# Reading an antibody interface on a UPF0033 domain

The surface this antibody covers consists of a short loop, the helix that follows it, and part of a second helix. The target is a UPF0033 domain-containing protein from Bacillota, and the binder is an Fv, a pair of heavy-chain and light-chain variable domains.

Target sequence: MEIDVRGLSCPIPVIRTKAAVEKGEKSLLIMGDTEVARENVAKYLKGAGFSIVDNGVENGVWCIKAEK

Starting design: VH: QVQLPESGPRLVKPSETLSLTCSVSGESIIGDTLGWTWIRQHPGKGLEWIGNIYLNGVAEYSPSLKTRLTISIDTSKNQFYLRLNSATAADTAVYYCARIYYLDYDSDHWGFGMDVWGQGTTVTVSS VL: DIVMTQSPLSLPVTPGEPASISCRSSQSLQASDGDNFLDWYLQKPGQSPQLLIYLASNRFSGVPDRFSGSGSGTYFTLKISRVEAEDVGVYYCMQTLSDPHTFGQGTKVEIK

Modelled complex:
Amino acid sequence: MEIDVRGLSCPIPVIRTKAAVEKGEKSLLIMGDTEVARENVAKYLKGAGFSIVDNGVENGVWCIKAEK
Amino acid sequence: QVQLPESGPRLVKPSETLSLTCSVSGESIIGDTLGWTWIRQHPGKGLEWIGNIYLNGVAEYSPSLKTRLTISIDTSKNQFYLRLNSATAADTAVYYCARIYYLDYDSDHWGFGMDVWGQGTTVTVSS
Amino acid sequence: DIVMTQSPLSLPVTPGEPASISCRSSQSLQASDGDNFLDWYLQKPGQSPQLLIYLASNRFSGVPDRFSGSGSGTYFTLKISRVEAEDVGVYYCMQTLSDPHTFGQGTKVEIK
């Protein structure tokens, strides 16, 4: 499932990620544009039992790939 | 049952640091909450967002205060903190802490809000 | 910054009559999924603010059904179908879509 949280204030990026996890999604690709949101989303996913497969930044846009 | 008493000095001299504590009782500060916030209200004025602290220890700050502002969390004491350097009379306000919590209105949509607030503490910055 | 403008700033009411408060934002508060990140808070005299409405139209737990929120984009309304004496205080709209989070100036509701 792909989730675009660019331009959104915290804590919205985590809320959108949590909504997908609560619906039973086990493979997520999230992209955003603030470091605070990147750290919060990564922390949430690890606590929810996901493995972070990729976590990178290119041109001010971060992308997290996570699988459970 | 969750309570958020604010504490700290009521009088702060200009140029000194304004320091406040929010003590979380009735639940763990790292429980099932999104984060914690500080809000202030100047005399006779409306509400102003100061900043948020998240469970990972990362903070966000209002741009107007960012250069003077530190918000931090101590999970072992179940507390979070506000530190505002170089206080001026413009920092005189009632300071509130509040909980940022998940609010589910249907299975596809999640919201959030400040569902629990402290009682507020008045801080005066004056000679 | 997103500027939130409330109207009216003062609203004297007679108990039992309806009341309506508007909130306009300088930018759309609607996210790409359609949710509007606009909340309403009430601060009763001498008390801390309390959450009434989140995501423009959803009543927080325990809020009486005489309170309703509506609107989308840049214009939002809070309605009280029948004002009671305990409803006096200052009502604030708040946007949480963009940093910094911002409040309206407040609408003081009082019994005339």
């Amino acid at each position: 499932m792909e989730i675009d949280v660019r331009g959104l204030s915290c804590p919205i990026p985590v809320i959108r990620t949590k909504a997908a996890v609560e619906k039973g999604e086990k493979s997520l690709l999230i992209m955003g544009d603030t470091e605070v949101a990147r750290e919060n989303v990564a922390k949430y996913l690890k606590g929810a039992g996901f493995s972070i497969v990729d976590n990178g930044v290119e041109n001010g846009v971060w992308c997290i790939k996570a699988e459970k | 049952q969750v309570q958020l008493p604010e504490s700290g000095p009521r009088l702060v001299k200009p140029s000194e640091t304004l320091s406040l504590t929010c003590s979380v009782s009735g639940e763990s500060i790292i429980g099932d909450t999104l984060g914690w916030t500080w809000i202030r209200q100047h005399p006779g004025k409306g509400l102003e967002w100061i900043g948020n602290i998240y469970l990972n220890g990362v903070a966000e700050y209002s741009p107007s205060l960012k250069t003077r502002l530190t918000i931090s969390i101590d999970t072992s004491k179940n507390q979070f903190y506000l530190r505002l350097n170089s206080a001026t009379a413009a920092d005189t306000a009632v300071y509130y802490c509040a909980r940022i919590y998940y609010l589910d209105y249907d299975s596809d949509h999640w919201g959030f809000g400040m569902d629990v607030w402290g009682q507020g503490t008045t801080v005066t910055v004056s000679s | 910054d997103i500027v939130m403008t409330q109207s009216p700033l003062s609203l004297p009411v007679t108990p039992g009559e309806p009341a309506s408060i508007s909130c306009r934002s300088s930018q759309s508060l609607q996210a790409s999924d359609g949710d509007n990140f606009l909340d309403w808070y009430l601060q009763k005299p001498g008390q801390s603010p309390q959450l009434l409405i989140y995501l423009a139209s959803n009543r927080f737990s325990g809020v009486p059904d005489r309170f309703s929120g509506s609107g989308s984009g840049t214009y939002f309304t809070l309605k009280i179908s029948r004002v009671e004496a305990e409803d006096v205080g200052v009502y604030y709209c708040m946007q949480t879509l963009s940093d910094p989070h911002t409040f309206g100036q407040g609408t003081k509701v009082e019994i005339k």

All structures and binding outcomes here come from computation, and none has been measured. Numbering runs sequentially along each chain, without an antibody numbering scheme.

The target's loop runs from G7 to P11. The next helix presents nonpolar I12, I15 and A19 among charged R16, K18, E22 and K23, and the second helix offers V36, E39, N40 and K43. Each mutant is built on the best design so far, called the baseline, and compared with it.

## Around the target's I12, I15 and R16

In our computational screen, light-chain F37→L with light-chain D99→L is predicted to weaken binding. In the baseline, F37 in CDR-L1 rests against the target's I12 and R16, while D99 in CDR-L3 hydrogen-bonds to the target's S9. Leucine supplies neither a flat ring nor a polar group. The mutant cannot be placed reliably on the target, however, so its contacts are unknown.

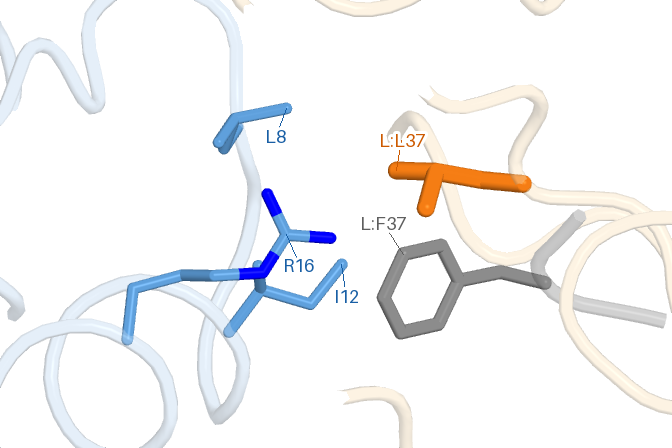
Light-chain F37→L beside the target's L8, I12 and R16, with the old side chain gray, the new one orange and target residues blue. Dashes in these pictures mark polar contacts in a single prediction; the description keeps to bonds found in a majority of the models.

Heavy-chain L34→F with light-chain D33→Y makes the antibody a poorer binder in the model. In CDR-H1, leucine covers the target's P11 and I15, whereas phenylalanine shifts to V14 and I15. In CDR-L1, tyrosine lies against the target's R16 but cannot keep aspartate's salt bridge, and light-chain F37 loses touch with that arginine. Losing the charge pair is a plausible cost, though either edit could be responsible.

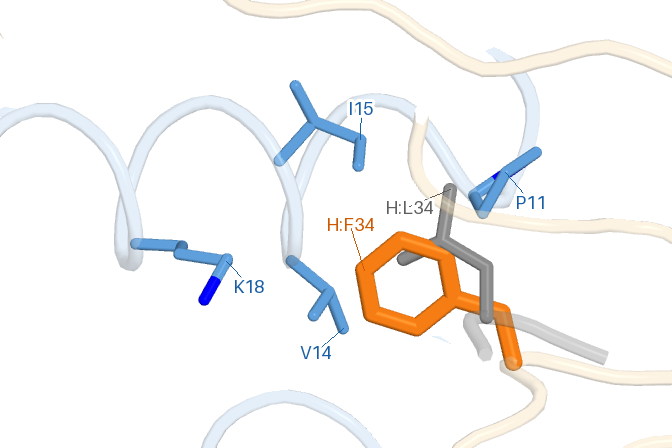
Heavy-chain L34→F with the target's P11, V14, I15 and K18.

## Near the target's loop and V36

The computed verdict on heavy-chain E60→S with light-chain T96→S is essentially unchanged binding. Shortening E60 in CDR-H2 removes most of its contact with the target's V36, while light-chain position 96 only grazes the target's S9 and I12 with either residue. Light-chain H101 also loses a hydrogen bond to the target's C10 backbone. These losses appear tolerable, but the baseline stays.

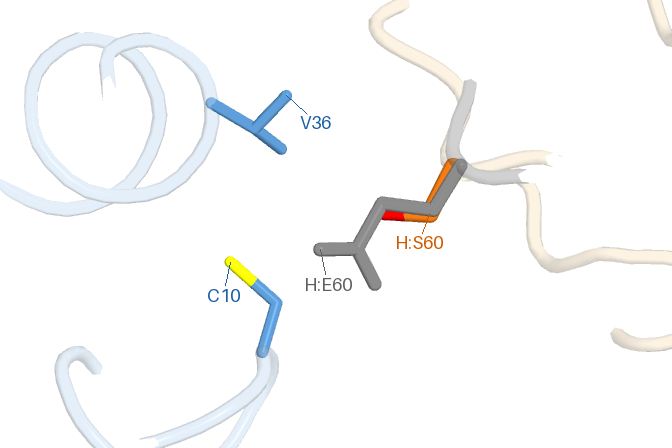
Heavy-chain E60→S with the target's C10 and V36.

Heavy-chain A59→G with heavy-chain I100→N is predicted to weaken binding greatly. A59 in CDR-H2 only brushes the target's V36, as I100 in CDR-H3 does its P11, and the mutant yields no trustworthy complex. Such faint contacts do not explain the drop. Added flexibility from glycine, or a polar amide replacing a hydrocarbon, may unsettle the antibody's own loops.

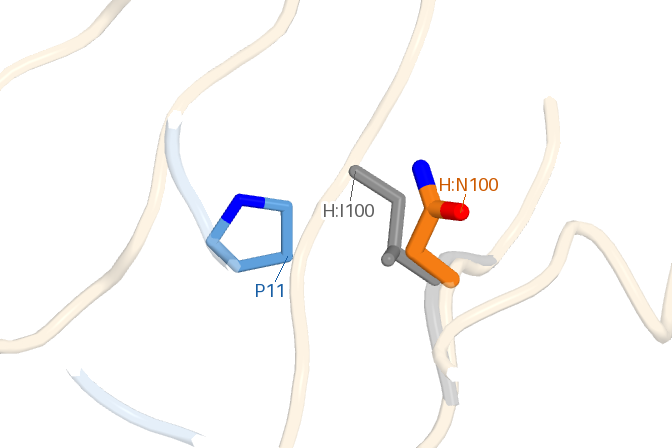
Heavy-chain I100→N near the target's P11, with the mutant laid onto the earlier design's pose.

## Along the target's first helix

With heavy-chain L34→V and light-chain F37→T, the antibody is expected to bind less well. Valine keeps the target's P11 but no longer reaches I15, and threonine keeps the target's I12 but gives up R16. A new hydrogen bond from heavy-chain E60 to the target's S9 does not make up the difference. Both side chains shrink, which probably leaves too much of the helix uncovered.

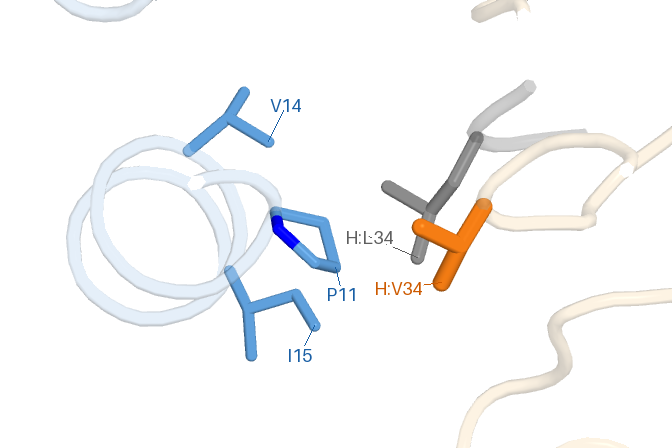
Heavy-chain L34→V with the target's P11, V14 and I15.

For heavy-chain Y102→E, the predicted verdict is about the same binding. The tyrosine in CDR-H3 lies against the target's I15 and K18. Glutamate leaves I15 but forms a salt bridge with K18, while heavy-chain W110 picks up I15. This looks like an even exchange of nonpolar contact for charge pairing, and the edit is not adopted here.

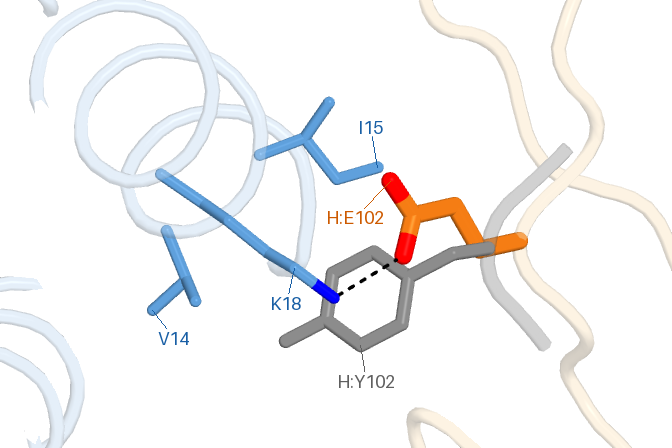
Heavy-chain Y102→E with the target's V14, I15 and K18.

## CDR-L3 beside the target's L8

Our screen predicts that light-chain L97→F weakens binding. Leucine's backbone hydrogen-bonds to the backbone of the target's S9. Phenylalanine preserves that bond and adds contact with the target's L8, so the contacts do not account for the loss. The rigid ring may simply fit this site awkwardly.

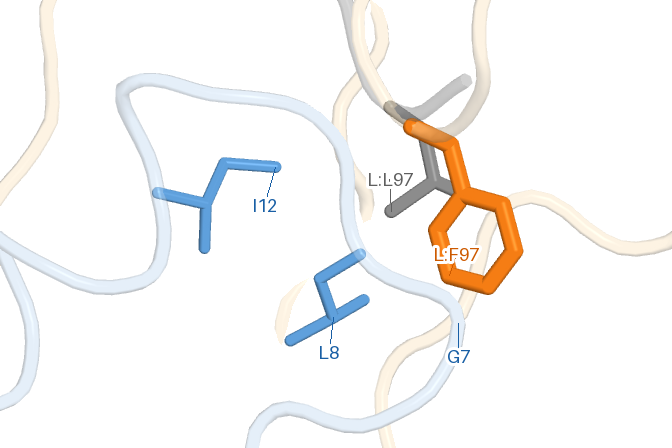
Light-chain L97→F with the target's G7, L8 and I12.

Heavy-chain G111→S with light-chain L97→T leaves the antibody binding much as before in the model. Serine in CDR-H3, like glycine, scarcely meets the target's I15. Threonine retains the backbone bond to the target's S9, as one would expect of a bond that needs no particular side chain, and light-chain D99 settles against S9. Neither edit is kept.

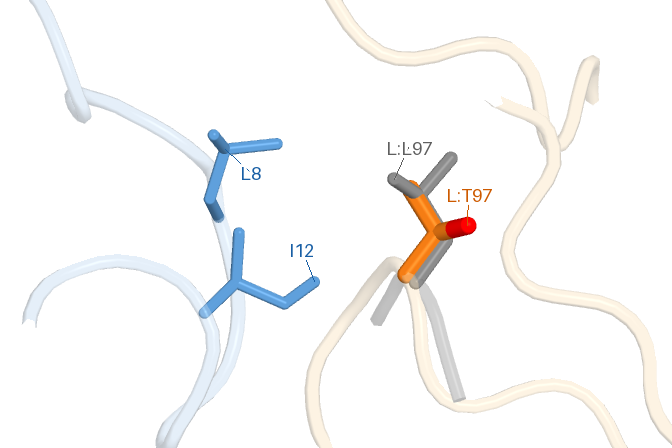
Light-chain L97→T with the target's L8 and I12.

The computed verdict on heavy-chain Y102→E with light-chain L97→I is improved binding. Glutamate again trades the target's I15 for a salt bridge to K18. Isoleucine keeps the backbone bond to the target's S9 and adds contact with L8, while heavy-chain E60 gains a hydrogen bond to S9.

Since the glutamate alone is neutral, isoleucine appears to tip the balance, at least in its company. Phenylalanine also reaches L8, so a compact nonpolar shape may matter more than contact as such. Both edits enter the baseline.

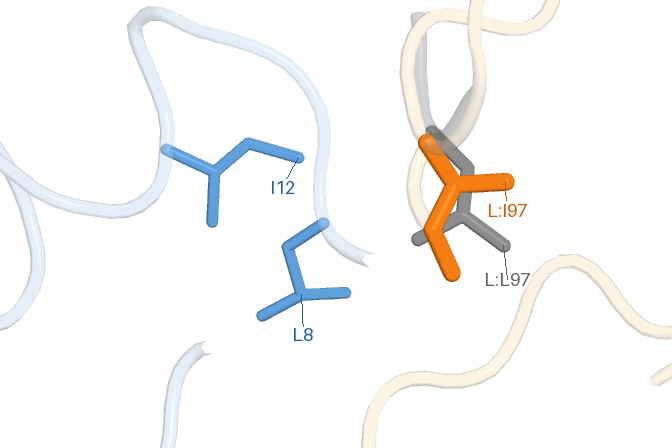
Light-chain L97→I with the target's L8 and I12.

## The heavy chain over the target's P11 and second helix

In the screen, heavy-chain A59→G with heavy-chain F112→P is predicted to reduce binding. Position 59 remains marginal to the target's V36. F112 in CDR-H3 spans the target's P11, I12 and I15, but proline misses I12, and heavy-chain Y54 loses the target's N40. Proline both removes the aromatic surface and constrains the backbone. The glycine may contribute too, since both mutants carrying it fare worse.

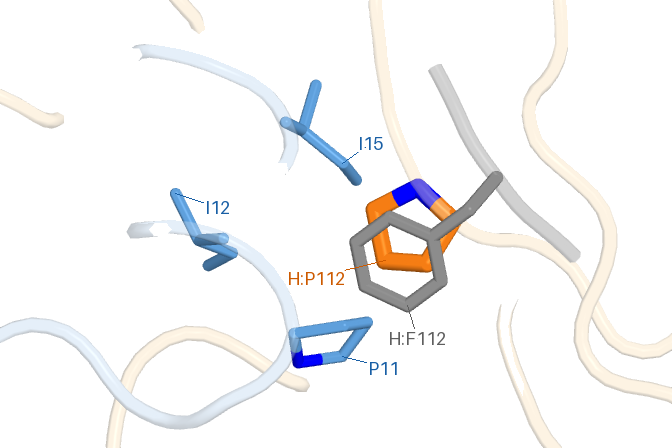
Heavy-chain F112→P with the target's P11, I12 and I15.

Heavy-chain N56→G with light-chain T96→V gives an antibody predicted to bind better. N56 in CDR-H2 hydrogen-bonds to the target's N40 and leans on K43, whereas glycine bonds to K43 through its backbone. Nearby, heavy-chain V58 gains the target's N40, heavy-chain Y54 exchanges V36 for P11, and heavy-chain E60 loses its bond to S9. Valine, like threonine, only skims the target's S9 and I12.

Removing a side chain may let CDR-H2 seat more closely, although the effect of valine cannot be separated out. Both edits are carried forward.

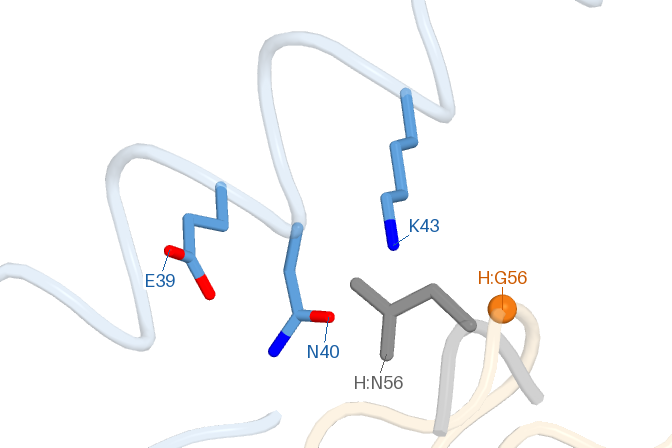
Heavy-chain N56→G with the target's E39, N40 and K43.

## The light chain between the target's R16 and S9

For light-chain F37→W with light-chain D99→T, the modelled verdict is stronger binding. In this baseline F37 reaches only the target's I12, while tryptophan covers both I12 and R16. Threonine gives up aspartate's hydrogen bond to the target's S9, but the backbone of light-chain I97 gains a bond to that serine. Heavy-chain L34 and Y54 also regain the target's P11 and V36, respectively.

A broad ring suits an arginine's flat, charged end, which would fit the poorer mutants with leucine or threonine at light-chain position 37. That remains an inference, because each comes with another edit. Both changes join the baseline.

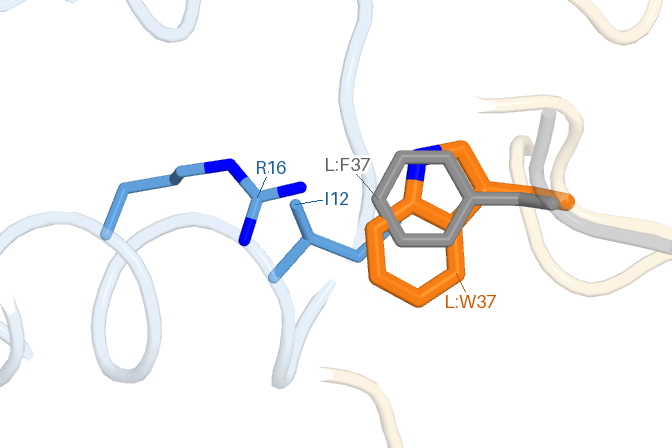
Light-chain F37→W with the target's I12 and R16.

Our screen predicts that light-chain H101→K strengthens binding. The baseline histidine in CDR-L3 hydrogen-bonds to the target's S9. Lysine keeps this bond and also reaches the target's C10 backbone, while the backbone of light-chain S98 gains a bond to S9. A long, flexible donor plausibly fits this loop better than a rigid ring. This single edit earns the credit and is kept.

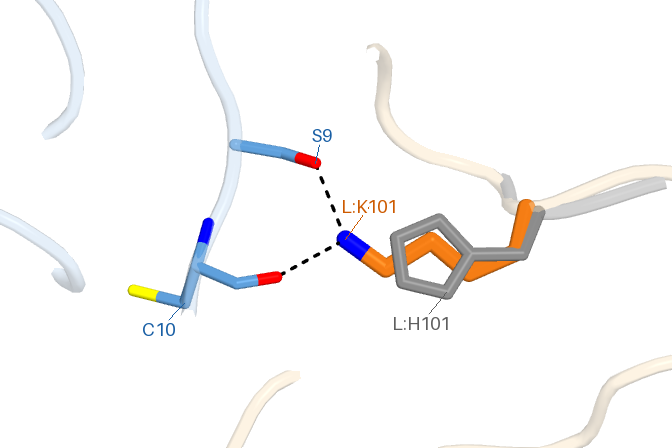
Light-chain H101→K with the target's S9 and C10.

## CDR-H3 and CDR-L3 across the target's helix and loop

Heavy-chain E102→Y with heavy-chain W110→L makes the antibody bind worse in the model. Tyrosine recovers the target's I15 but forfeits the K18 salt bridge. W110 stretches across the target's I15, K18, A19 and E22, with a backbone hydrogen bond to R16; leucine loses both E22 and that bond. Tyrosine and glutamate were roughly interchangeable earlier, so suspicion falls on the lost tryptophan, though the surroundings have since changed.

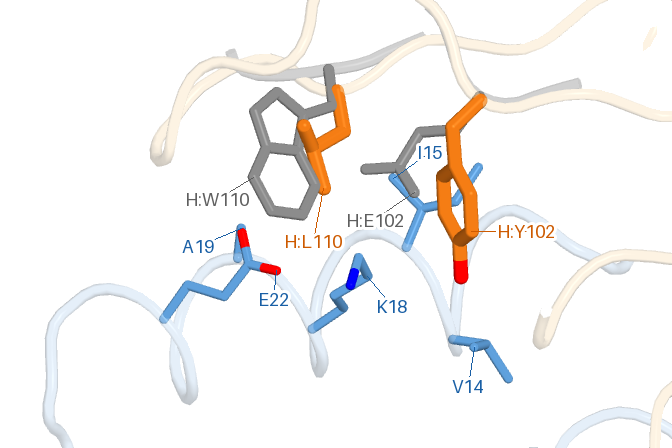
Heavy-chain W110→L and E102→Y with the target's V14, I15, K18, A19 and E22.

The predicted verdict on heavy-chain F112→Y with light-chain S98→D is little change in binding. Tyrosine holds the target's P11 and I15 but loses I12, and light-chain position 98 loses its backbone bond to the target's S9. Neither contact seems essential. Proline at heavy-chain position 112 also misses I12, so the ring or backbone freedom may be what counts there. The baseline stands.

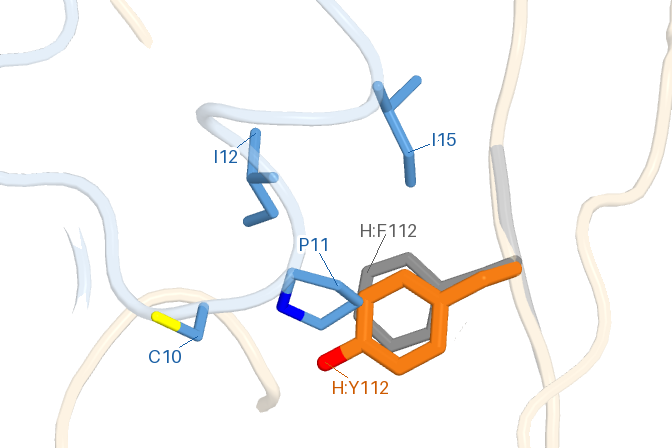
Heavy-chain F112→Y with the target's C10, P11, I12 and I15.

In our screen, heavy-chain E60→S with light-chain S98→P is predicted to weaken binding sharply. E60 only brushes the target's S9, C10 and V36, and serine brushes V36 alone. With proline, the backbone bonds from light-chain positions 98 and 96 to the target's S9 both disappear.

The heavy-chain serine was tolerated earlier, which points toward proline. Since aspartate loses the bond at light-chain position 98 without evident cost, wider distortion of CDR-L3 is the likelier explanation.

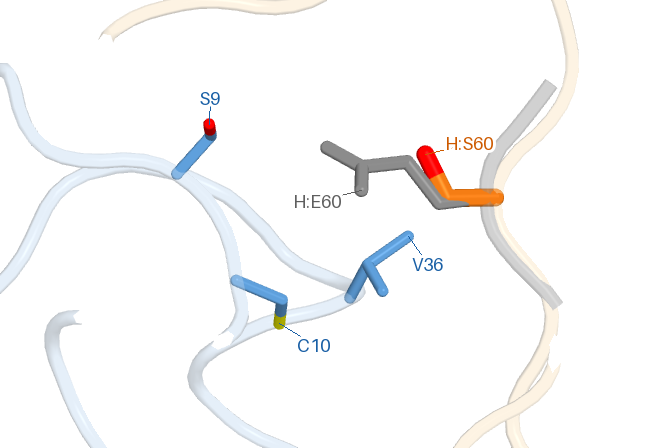
Heavy-chain E60→S with the target's S9, C10 and V36.

## What this surface asks of a binder

The best design is the baseline established by light-chain H101→K. It carries heavy-chain N56→G and Y102→E, with light-chain F37→W, T96→V, L97→I, D99→T and H101→K. Its interface is modelled confidently, and it is predicted to bind far better than the starting design.

Final design: VH: QVQLPESGPRLVKPSETLSLTCSVSGESIIGDTLGWTWIRQHPGKGLEWIGNIYLGGVAEYSPSLKTRLTISIDTSKNQFYLRLNSATAADTAVYYCARIYELDYDSDHWGFGMDVWGQGTTVTVSS VL: DIVMTQSPLSLPVTPGEPASISCRSSQSLQASDGDNWLDWYLQKPGQSPQLLIYLASNRFSGVPDRFSGSGSGTYFTLKISRVEAEDVGVYYCMQVISTPKTFGQGTKVEIK

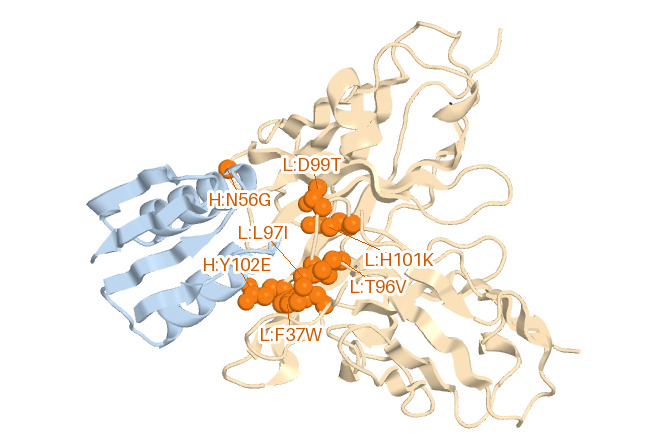
The whole final complex, with the target pale blue, the binder pale orange and side chains that differ from the start as orange spheres.

Over the target's P11, I12 and I15 and onward along the helix, the predictions favor broad nonpolar cover: leucine at heavy-chain 34, tryptophan at heavy-chain 110, an aromatic ring at heavy-chain 112 and tryptophan at light-chain 37. Acidic partners meet the helix's positive charges, with light-chain D33 and D35 at the target's R16 and heavy-chain E102 at K18, although the last brings no predicted gain alone.

At the target's L8 to C10, the predictions favor a CDR-L3 backbone free to hydrogen-bond to S9, isoleucine at light-chain 97 and lysine at light-chain 101. Against the second helix, they favor glycine at heavy-chain 56, between the packing side chains of heavy-chain Y54 and V58.

They disfavor phenylalanine at light-chain 97. With less certainty, because the edits come in pairs, they also argue against shrinking the side chains over the first helix, resizing heavy-chain L34, removing the charge of light-chain D33, combining heavy-chain A59→G with I100→N, and placing proline at light-chain 98 or heavy-chain 112.